Client: The target is a helix-turn-helix transcriptional regulator from Arcobacteraceae.

Target sequence: MKNTEFTKDEINEVYKTIGKNVKKIREEKGISQLQLAMAIGHKAVGVISNCELCLQNKHFNIEQLVKIADVLDVNIKDFFENI

Starting antibody Fv, each chain numbered sequentially: VH: QVQLQESGAELVRPGASVKLSCKASGYTFTAFNMNWVKQRPGQGLEWIGNIDPKDGSTNYNQKFKDKATLTVDKSSNTAYIQLSSPTSEDSAVYYCTRLLPFDTYWGQGTTLTVSA VL: DIQLTQSPALMSASPGEKVTMTCSASSSVFSIYWYQQKPRSSPKPWIYLTSNLASGVPARFSGSGSGTSYSLTISSMEAEDAATYYCQQTSYYPKTFGGGTKLELK

Computed backbone of the complex, before any changes:
Amino acid sequence: MKNTEFTKDEINEVYKTIGKNVKKIREEKGISQLQLAMAIGHKAVGVISNCELCLQNKHFNIEQLVKIADVLDVNIKDFFENI
Amino acid sequence: QVQLQESGAELVRPGASVKLSCKASGYTFTAFNMNWVKQRPGQGLEWIGNIDPKDGSTNYNQKFKDKATLTVDKSSNTAYIQLSSPTSEDSAVYYCTRLLPFDTYWGQGTTLTVSA
Amino acid sequence: DIQLTQSPALMSASPGEKVTMTCSASSSVFSIYWYQQKPRSSPKPWIYLTSNLASGVPARFSGSGSGTSYSLTISSMEAEDAATYYCQQTSYYPKTFGGGTKLELK
């Protein structure tokens, strides 16, 4: 039987790892948070900066990850390393 | 200064495997995928595939999966495309390119001619 | 696979004319990239993310569109703008290009 019950803390750690992976890949490519925000259709840095650190209960959703993977020319699975 | 320097023109007989190179400089080679694009004379552009230099993982256009093999040599910052069993339909210019929205760079292209 | 259809395949324009070419996707994409290619040269980045001009691209160029319908516009044709223009999508694998629009100076 697979464990299907996760605590909110366990799910939050998954989101934090995703945010850390996005940040790492973005920085390796020399792309600023503002550049990435604008590239995925936002006018301000907050969408990226908050989601990379999971501040204010923010996290990347699937649509954002698809767009970010496209912009950074990476496989979306790269955001899920160490999960 | 980012540069992608491709190998020189090649003339091969049908069936003689060929390997084209793309040497990268001016950036961290392992941080960016290398993409390959084919352009036949008078034809448009076709994406062949890409490779992540960090771990060698690849994505291929299914059309080219049995034709092209993408590899890298991290020690020389060089990407390669090997074409198996070339035919006249493989005669084309082959480009390496770093496809990012803000920082797209193309090599100068390598002309491959497969003579009958 | 996402098919990109560029129209027209061939067009000509006199200096000063407004030029508009289109790129239609077989299904919705997030954005379109445009490249300019002159004979015996590699493609040059021209417009990225639908509407942003690449470095060094003259302000007379613009890009627009969303979903399945995109366009490149030259507000006033100049002789140096004669080239082939390709659109590209990278939203879905395999990455695909349009067939090109060849723009000639009339």

Consultant: All the structures and changes in binding we discuss come from prediction, not measurement.

Client: The first step is heavy-chain F32L/N33T/P101I. Phe32 rests against target Lys29, Asn33 hydrogen-bonds to the backbone of target Asp73, and Pro101 lies on target Val71. What happens?

Consultant: The swaps are predicted to weaken binding greatly. No reliable complex emerges, and with all these contact residues altered together, the blame cannot be assigned.

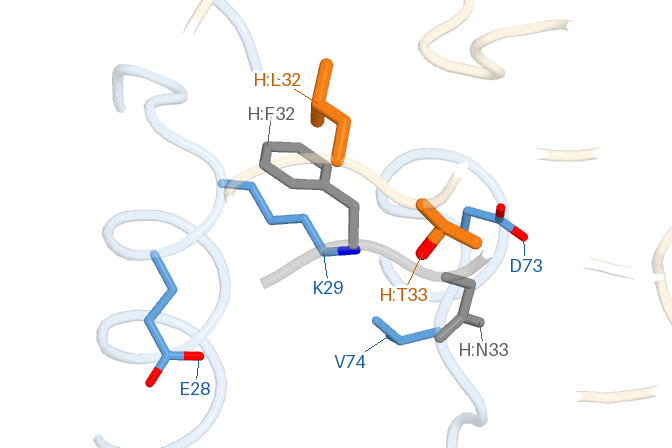
Heavy-chain N33T/F32L near target Lys29 and Asp73, with old side chains gray, new ones orange and target residues blue. Here and below, any dashes link polar atoms that lie close in one sampled model; some don't hold up in repeat predictions, and the text doesn't count them.

Client: What about heavy-chain N50H/F102L with light-chain K95R? Asn50 grazes target Asp73, Lys95 forms a salt bridge with it, and Phe102 covers target Ile31, Gln35 and Ala39.

Consultant: It is about level by the score, so the starting design stays. His50 makes no lasting contact, Leu102 settles on target Ile31 and Val71, and Arg95 keeps the bridge. Preserving both the greasy contact and the positive charge may explain the tolerance.

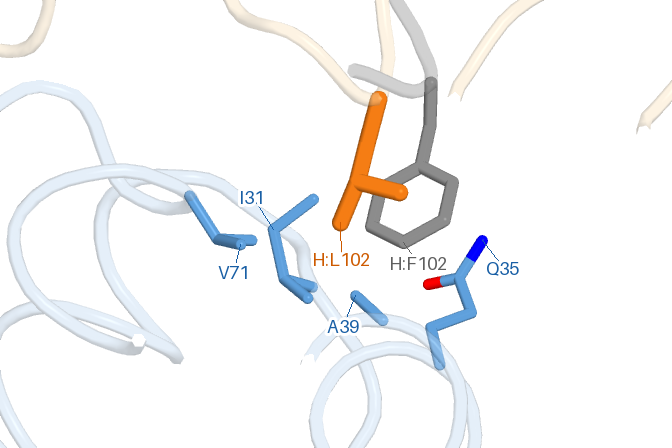
Heavy-chain F102L with target Ile31, Gln35, Ala39 and Val71.

Client: Next is heavy-chain F32N/L99I/P101K with light-chain F30W. The original residues touch target Lys29, Asp73 (faintly), Val71 and Val66, respectively.

Consultant: This is expected to be a much weaker binder, and its placement is uncertain. Putting polar Asn32 and charged Lys101 where nonpolar rings sat is a plausible cause, though neither is tested alone.

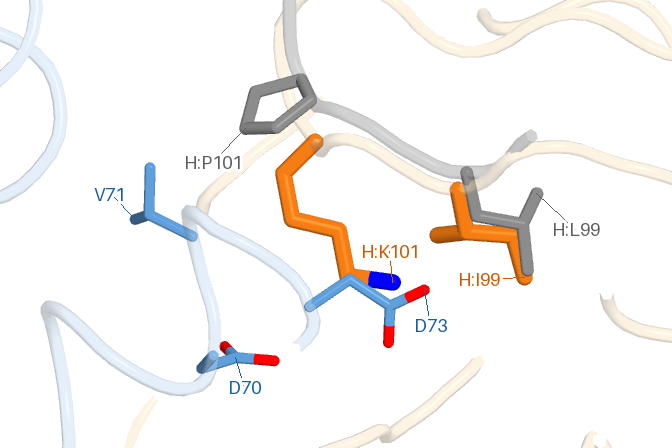
Heavy-chain P101K/L99I near target Asp70, Val71 and Asp73.

Client: And heavy-chain A31V/K54R/S57E/L99M? Ala31 touches target Glu28 and makes a backbone hydrogen bond to target Lys29. Lys54 and Leu99 only brush target Glu28 and Asp73, respectively, and Ser57 has no regular partner.

Consultant: These swaps are expected to enhance affinity, giving a new best design so far. Val31 keeps the hydrogen bond and extends its packing to target Lys29. Arg54 forms a salt bridge with target Glu28, and Glu57 with target Lys77, while Met99 stays marginal. The charge pairs probably help, despite like charges nearby: target Lys24 for Arg54 and target Asp78 for Glu57.

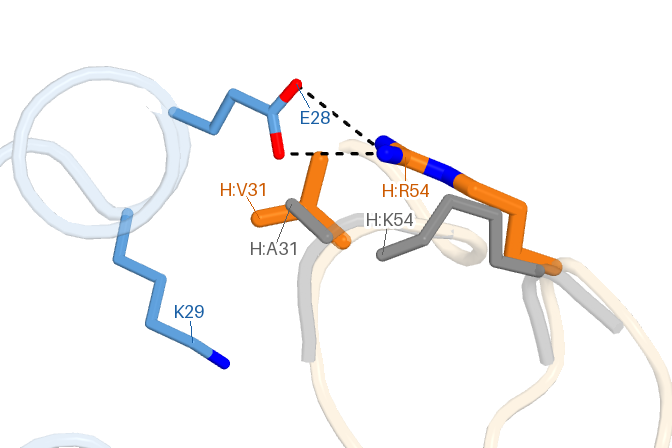
Heavy-chain A31V/K54R with target Glu28 and Lys29.

Client: From that design, take heavy-chain F32D/N35D with light-chain Y93S. Phe32 lies against target Lys29, Asn35 hydrogen-bonds to target Asp73, and Tyr93 skims target Asp73 and Asn75.

Consultant: It is far inferior by the score, with no trustworthy arrangement of the chains. Asp35 might repel target Asp73, and Asp32, although opposite in charge to target Lys29, lacks a ring to cover that lysine's hydrocarbon stem.

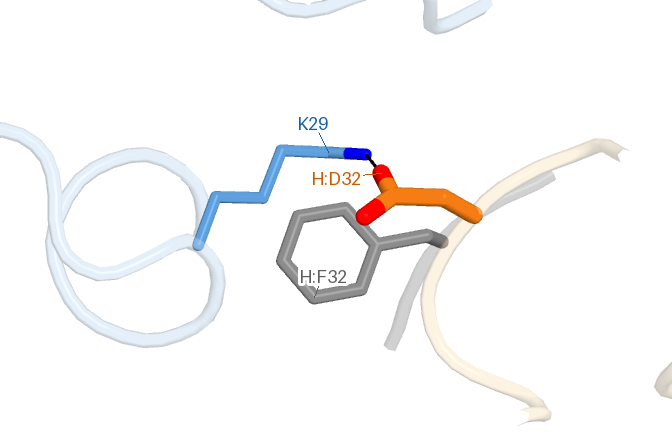
Heavy-chain F32D beside target Lys29.

Client: How do heavy-chain L100I/P101D and light-chain S91G fare? Leu100 contacts target Leu72, Pro101 contacts target Val71, and Ser91 hardly reaches target Asp70.

Consultant: They are predicted to weaken binding. Those contacts persist, and light-chain Tyr33 even gains a hydrogen bond to target Asp70, so the contacts don't explain the loss. Pressing a charged aspartate against nonpolar valine could carry a cost.

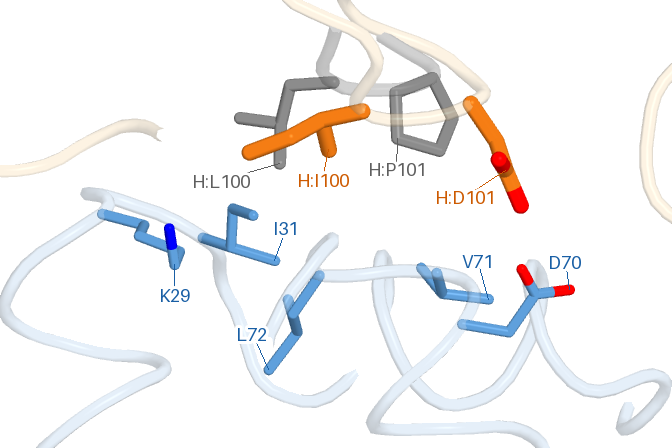
Heavy-chain L100I/P101D near target Val71 and Leu72.

Client: Consider heavy-chain R54I/L100R. Arg54 pairs with target Glu28, and Leu100 nestles against target Leu72.

Consultant: Expect a large reduction in predicted affinity. The model cannot place this variant with confidence. Isoleucine cannot form the salt bridge, and arginine brings charge into a largely greasy site, so either could be responsible.

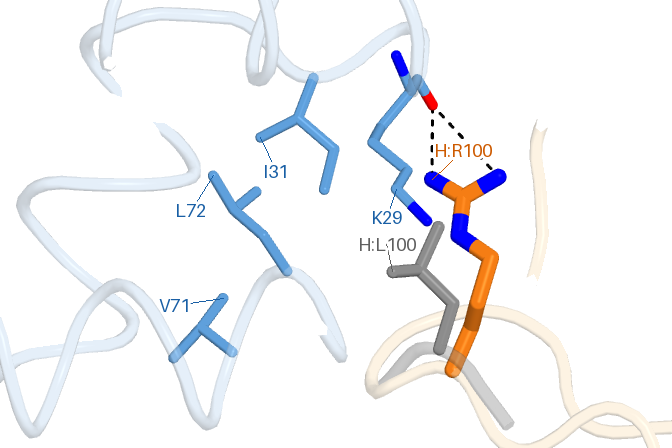
Heavy-chain L100R near target Lys29, Ile31, Val71 and Leu72.

Client: What of heavy-chain V31H/F32L with light-chain Y33W/Y93F? Val31 and Phe32 sit on the target's Glu28–Lys29 patch, while the tyrosines lightly touch target Asp70 and the Asp73–Asn75 stretch, respectively.

Consultant: This variant is far inferior by the score and yields no dependable structure. Losing the ring at heavy-chain 32 is a recurring suspect, though always accompanied by other swaps.

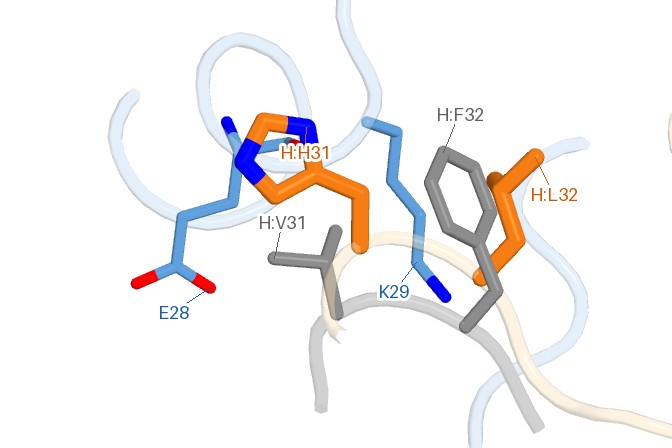
Heavy-chain V31H/F32L near target Glu28 and Lys29.

Client: Then heavy-chain V31K/F32H, at that same patch, where Val31 also supplies a backbone hydrogen bond?

Consultant: It is expected to be a weaker binder. His32 still lies on target Lys29, perhaps because it too is a flat ring. Lys31 touches target Glu28 without forming a salt bridge, and loses both its packing and its hydrogen bond with target Lys29, which may account for the decline.

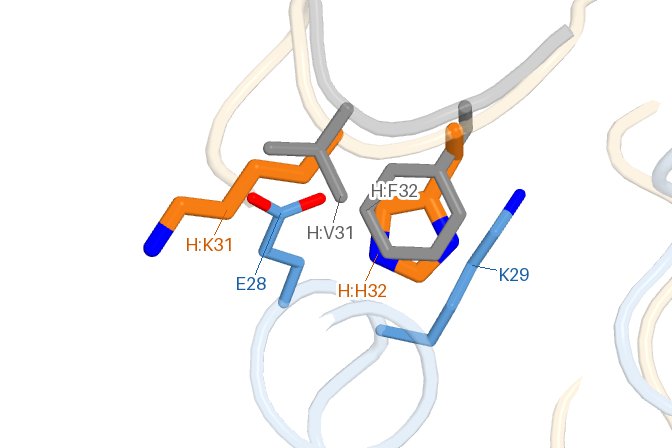
Heavy-chain V31K/F32H with target Glu28 and Lys29.

Client: The next step is heavy-chain D52N/P101V. Asp52 sits near the similarly charged target Asp78, and Pro101 rests on target Val71.

Consultant: The pair is predicted to strengthen binding and becomes the best design so far. Asn52 has no stable contact but removes the like-charge pairing. Val101 stays on target Val71 and adds a hydrogen bond between their backbones, which proline, lacking an amide hydrogen, cannot donate. Either change could outweigh heavy-chain Phe102 slipping off target Ala39.

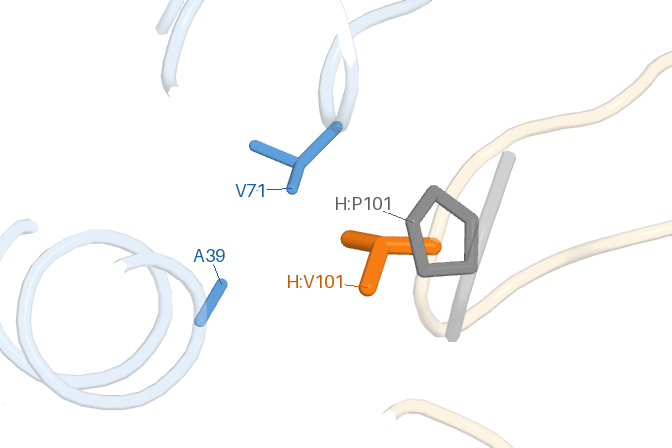
Heavy-chain P101V with target Ala39 and Val71.

Client: Building on that, what about heavy-chain L100F with light-chain I32M? Leu100 now touches target Lys29, Ile31 and Leu72, and Ile32 has no consistent contact.

Consultant: Predicted affinity is essentially unchanged, so neither swap is kept. Phe100 also reaches target Asp73, whose hydrogen-bond partner shifts from heavy-chain Asn35 to Asn33, and Met32 stays out of contact. Heavy-chain Val101 loses its backbone bond, so gains and losses may cancel.

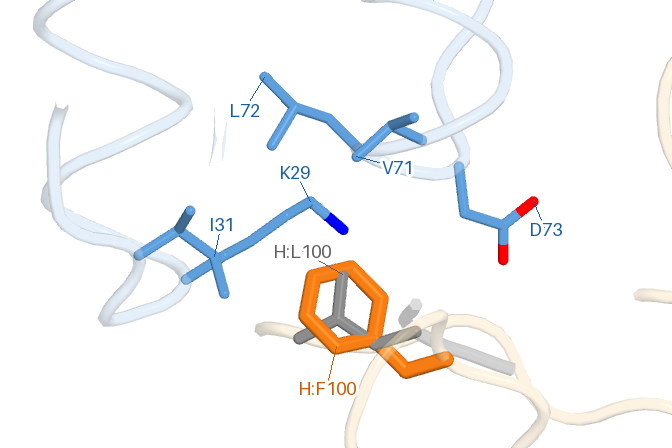
Heavy-chain L100F with target Lys29, Ile31, Leu72 and Asp73.

Client: And light-chain T90W/S91N? Thr90 hydrogen-bonds to target Asp70, which Ser91 only grazes.

Consultant: That is inferior by the score. Both new residues hydrogen-bond to target Asp70, and Trp90 also leans on it, yet heavy-chain Val101 loses its backbone bond. The bulky tryptophan may shift the fit; extra contacts alone do not ensure a gain.

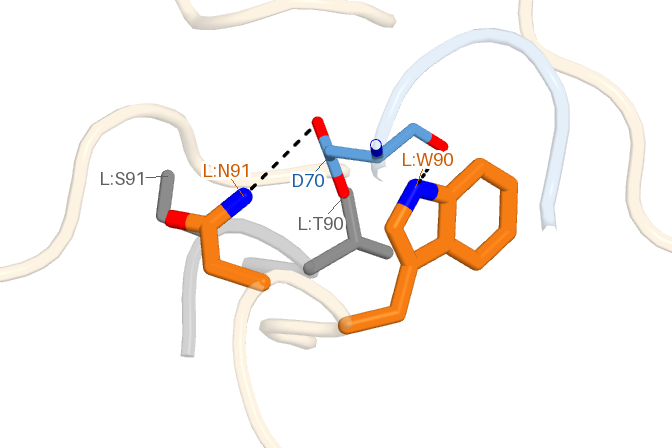
Light-chain T90W/S91N with target Asp70.

Client: Now heavy-chain F102L with light-chain Y93F. Phe102 covers target Ile31 and Gln35, and Tyr93 brushes target Asp73 and Asn75.

Consultant: The swaps are expected to reduce affinity. Leu102 retains only target Gln35, and Phe93 only a faint touch on target Asn75. Leucine was tolerated earlier, when it still reached target Ile31, so losing that contact may matter more than losing the ring.

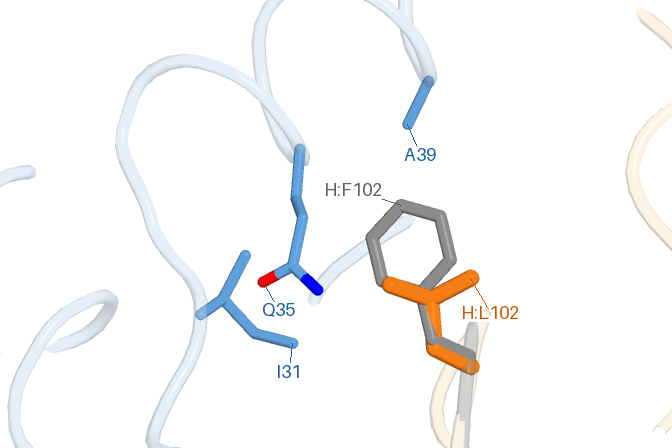
Heavy-chain F102L near target Ile31, Gln35 and Ala39.

Client: What about heavy-chain V31A/R54K/L100F with light-chain F30L? Val31 lies on target Glu28 and Lys29, Arg54 bridges to Glu28, Leu100 meets target Lys29, Ile31 and Leu72, and Phe30 meets target Val66 and Lys67.

Consultant: It is comparable by the score, and the best design so far stands. Ala31 keeps only its backbone bond, Leu30 moves to target Asp70, and heavy-chain Val101 loses its backbone bond. However, Lys54 preserves the bridge and Phe100 keeps leucine's partners, which may be enough.

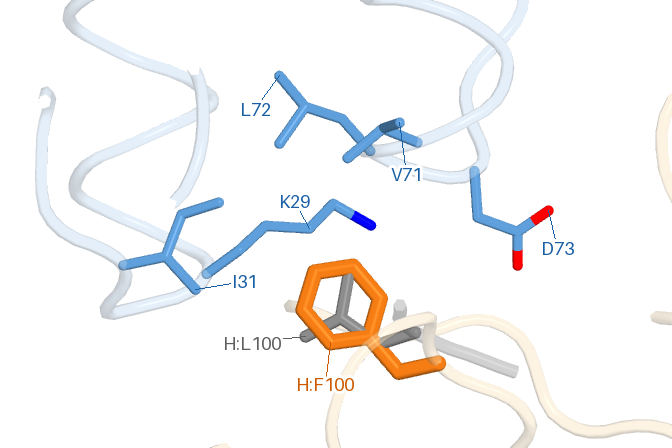
Heavy-chain L100F near target Lys29, Ile31 and Leu72.

Client: Take heavy-chain L100A/F102Y with light-chain T90S/Y93L. Leu100 and Phe102 both touch target Ile31 and its surroundings, Thr90 hydrogen-bonds to target Asp70, and Tyr93 skims target Asp73 and Asn75.

Consultant: This is expected to be a weaker binder. Tyr102 adds contact with target Ala39 and a hydrogen bond to the backbone of target Gln35. But Ala100 scarcely reaches the target, Ser90 loses the hydrogen bond, and Leu93 falls out of contact. Those losses probably outweigh anything tyrosine offers.

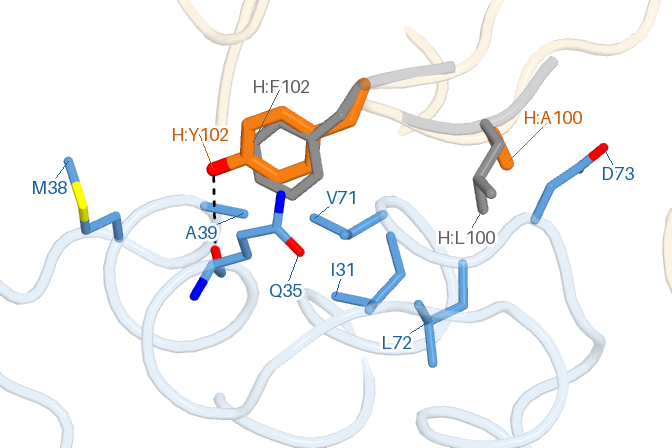
Heavy-chain F102Y/L100A near target Ile31, Gln35, Ala39 and Leu72.

Client: How about heavy-chain R54N with light-chain K95Y? The old residues form salt bridges with target Glu28 and Asp73, respectively.

Consultant: Together they are predicted to weaken binding sharply. Asn54 loses touch, and Tyr95 offers target Asp73 only a neutral hydrogen bond. Since lysine and arginine are each tolerated at both positions, positive charge seems important at one or both.

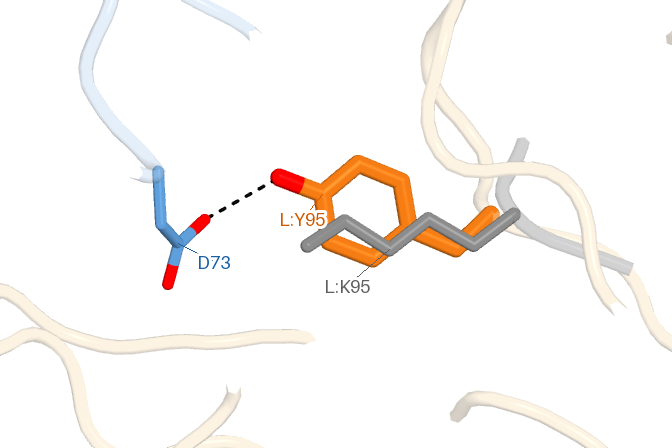
Light-chain K95Y with target Asp73.

Client: Next comes heavy-chain D55N/L100F/V101P. Asp55 has no persistent contact, Leu100 touches target Lys29, Ile31 and Leu72, and Val101 lies on target Val71, bonding to its backbone.

Consultant: This is superior by the score and becomes the best design so far. Phe100 extends to target Asp73, Pro101 keeps the packing without the backbone bond, and heavy-chain Phe102 gains target Ala39 and Val71. Asn55 stays out of contact but removes a negative charge. L100F brought no net gain in earlier combinations, so the benefit may depend on the restored proline or on Asn55.

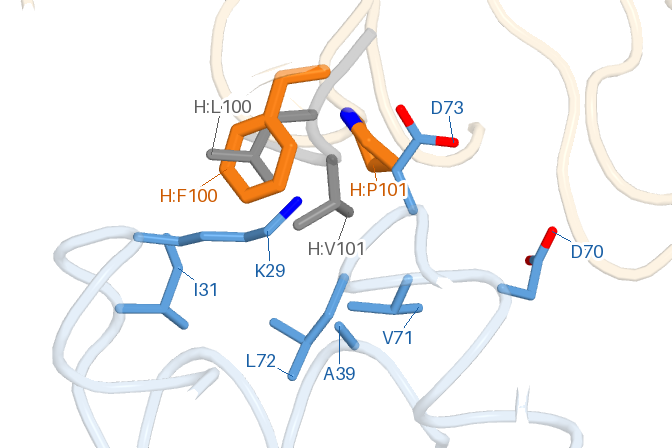
Heavy-chain L100F/V101P near target Ile31, Val71, Leu72 and Asp73.

Client: From there, heavy-chain M99L/F100A/P101A? Met99 grazes target Asp73, Phe100 spans target Lys29, Ile31, Leu72 and Asp73, and Pro101 sits on target Val71.

Consultant: These swaps are expected to reduce affinity severely. Leu99 and Ala101 keep the old contacts, but Ala100 has no lasting partner. Emptying that site is the likeliest cause, and added light-chain contacts do not appear to compensate.

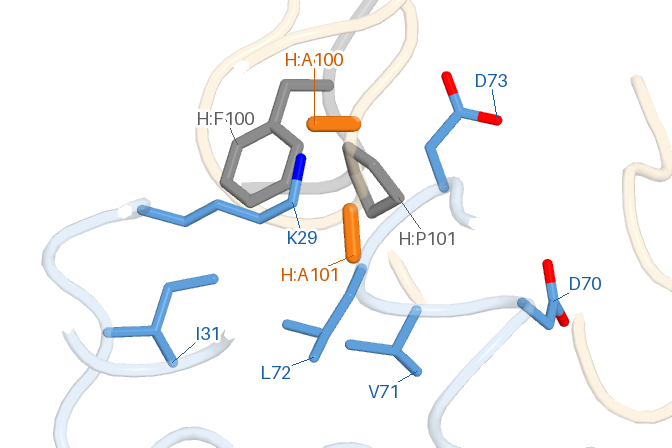
Heavy-chain F100A/P101A near target Lys29, Ile31, Val71 and Leu72.

Client: Which design is best overall?

Consultant: The one carrying heavy-chain A31V/D52N/K54R/D55N/S57E/L99M/L100F, with the light chain unchanged. It has a confidently modelled interface and is expected to be a much stronger binder than the start.

Final sequence: VH: QVQLQESGAELVRPGASVKLSCKASGYTFTVFNMNWVKQRPGQGLEWIGNINPRNGETNYNQKFKDKATLTVDKSSNTAYIQLSSPTSEDSAVYYCTRMFPFDTYWGQGTTLTVSA VL: DIQLTQSPALMSASPGEKVTMTCSASSSVFSIYWYQQKPRSSPKPWIYLTSNLASGVPARFSGSGSGTSYSLTISSMEAEDAATYYCQQTSYYPKTFGGGTKLELK

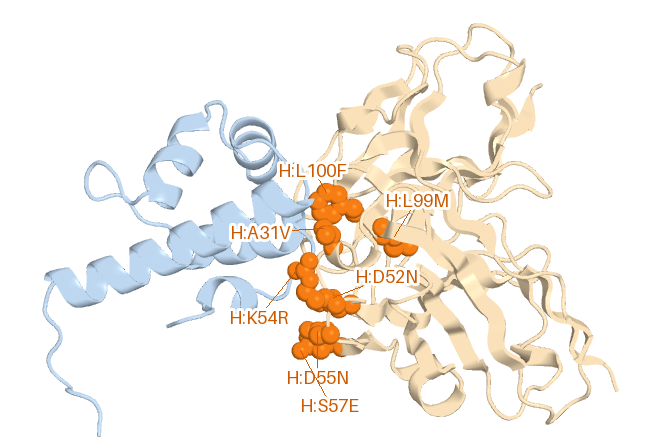
The whole final complex, with the target pale blue, the binder pale orange and side chains that differ from the start as orange spheres.

Client: So what does this target want from a binder?

Consultant: The predictions favor a nonpolar center flanked by matched charges, although grouped swaps make each preference an inference. In heavy-chain CDR3, they favor phenylalanine or leucine at 100 against target Lys29, Ile31 and Leu72, proline or valine at 101 on target Val71, and phenylalanine at 102 across target Ile31, Gln35 and Ala39. At target Lys29, they favor heavy-chain Phe32 beside a small residue at 31 that keeps the backbone bond.

Around that center, they favor positive residues at heavy-chain 54 and light-chain 95, facing target Glu28 and Asp73. The best design also pairs heavy-chain Glu57 with target Lys77, hydrogen-bonds heavy-chain Asn33 to target Asp73, and has neutral asparagines at heavy-chain 52 and 55. The predictions disfavor replacing heavy-chain Phe32, shrinking heavy-chain 100 to alanine, putting charge at heavy-chain 100 or 101, and giving up the salt bridges to target Glu28 and Asp73.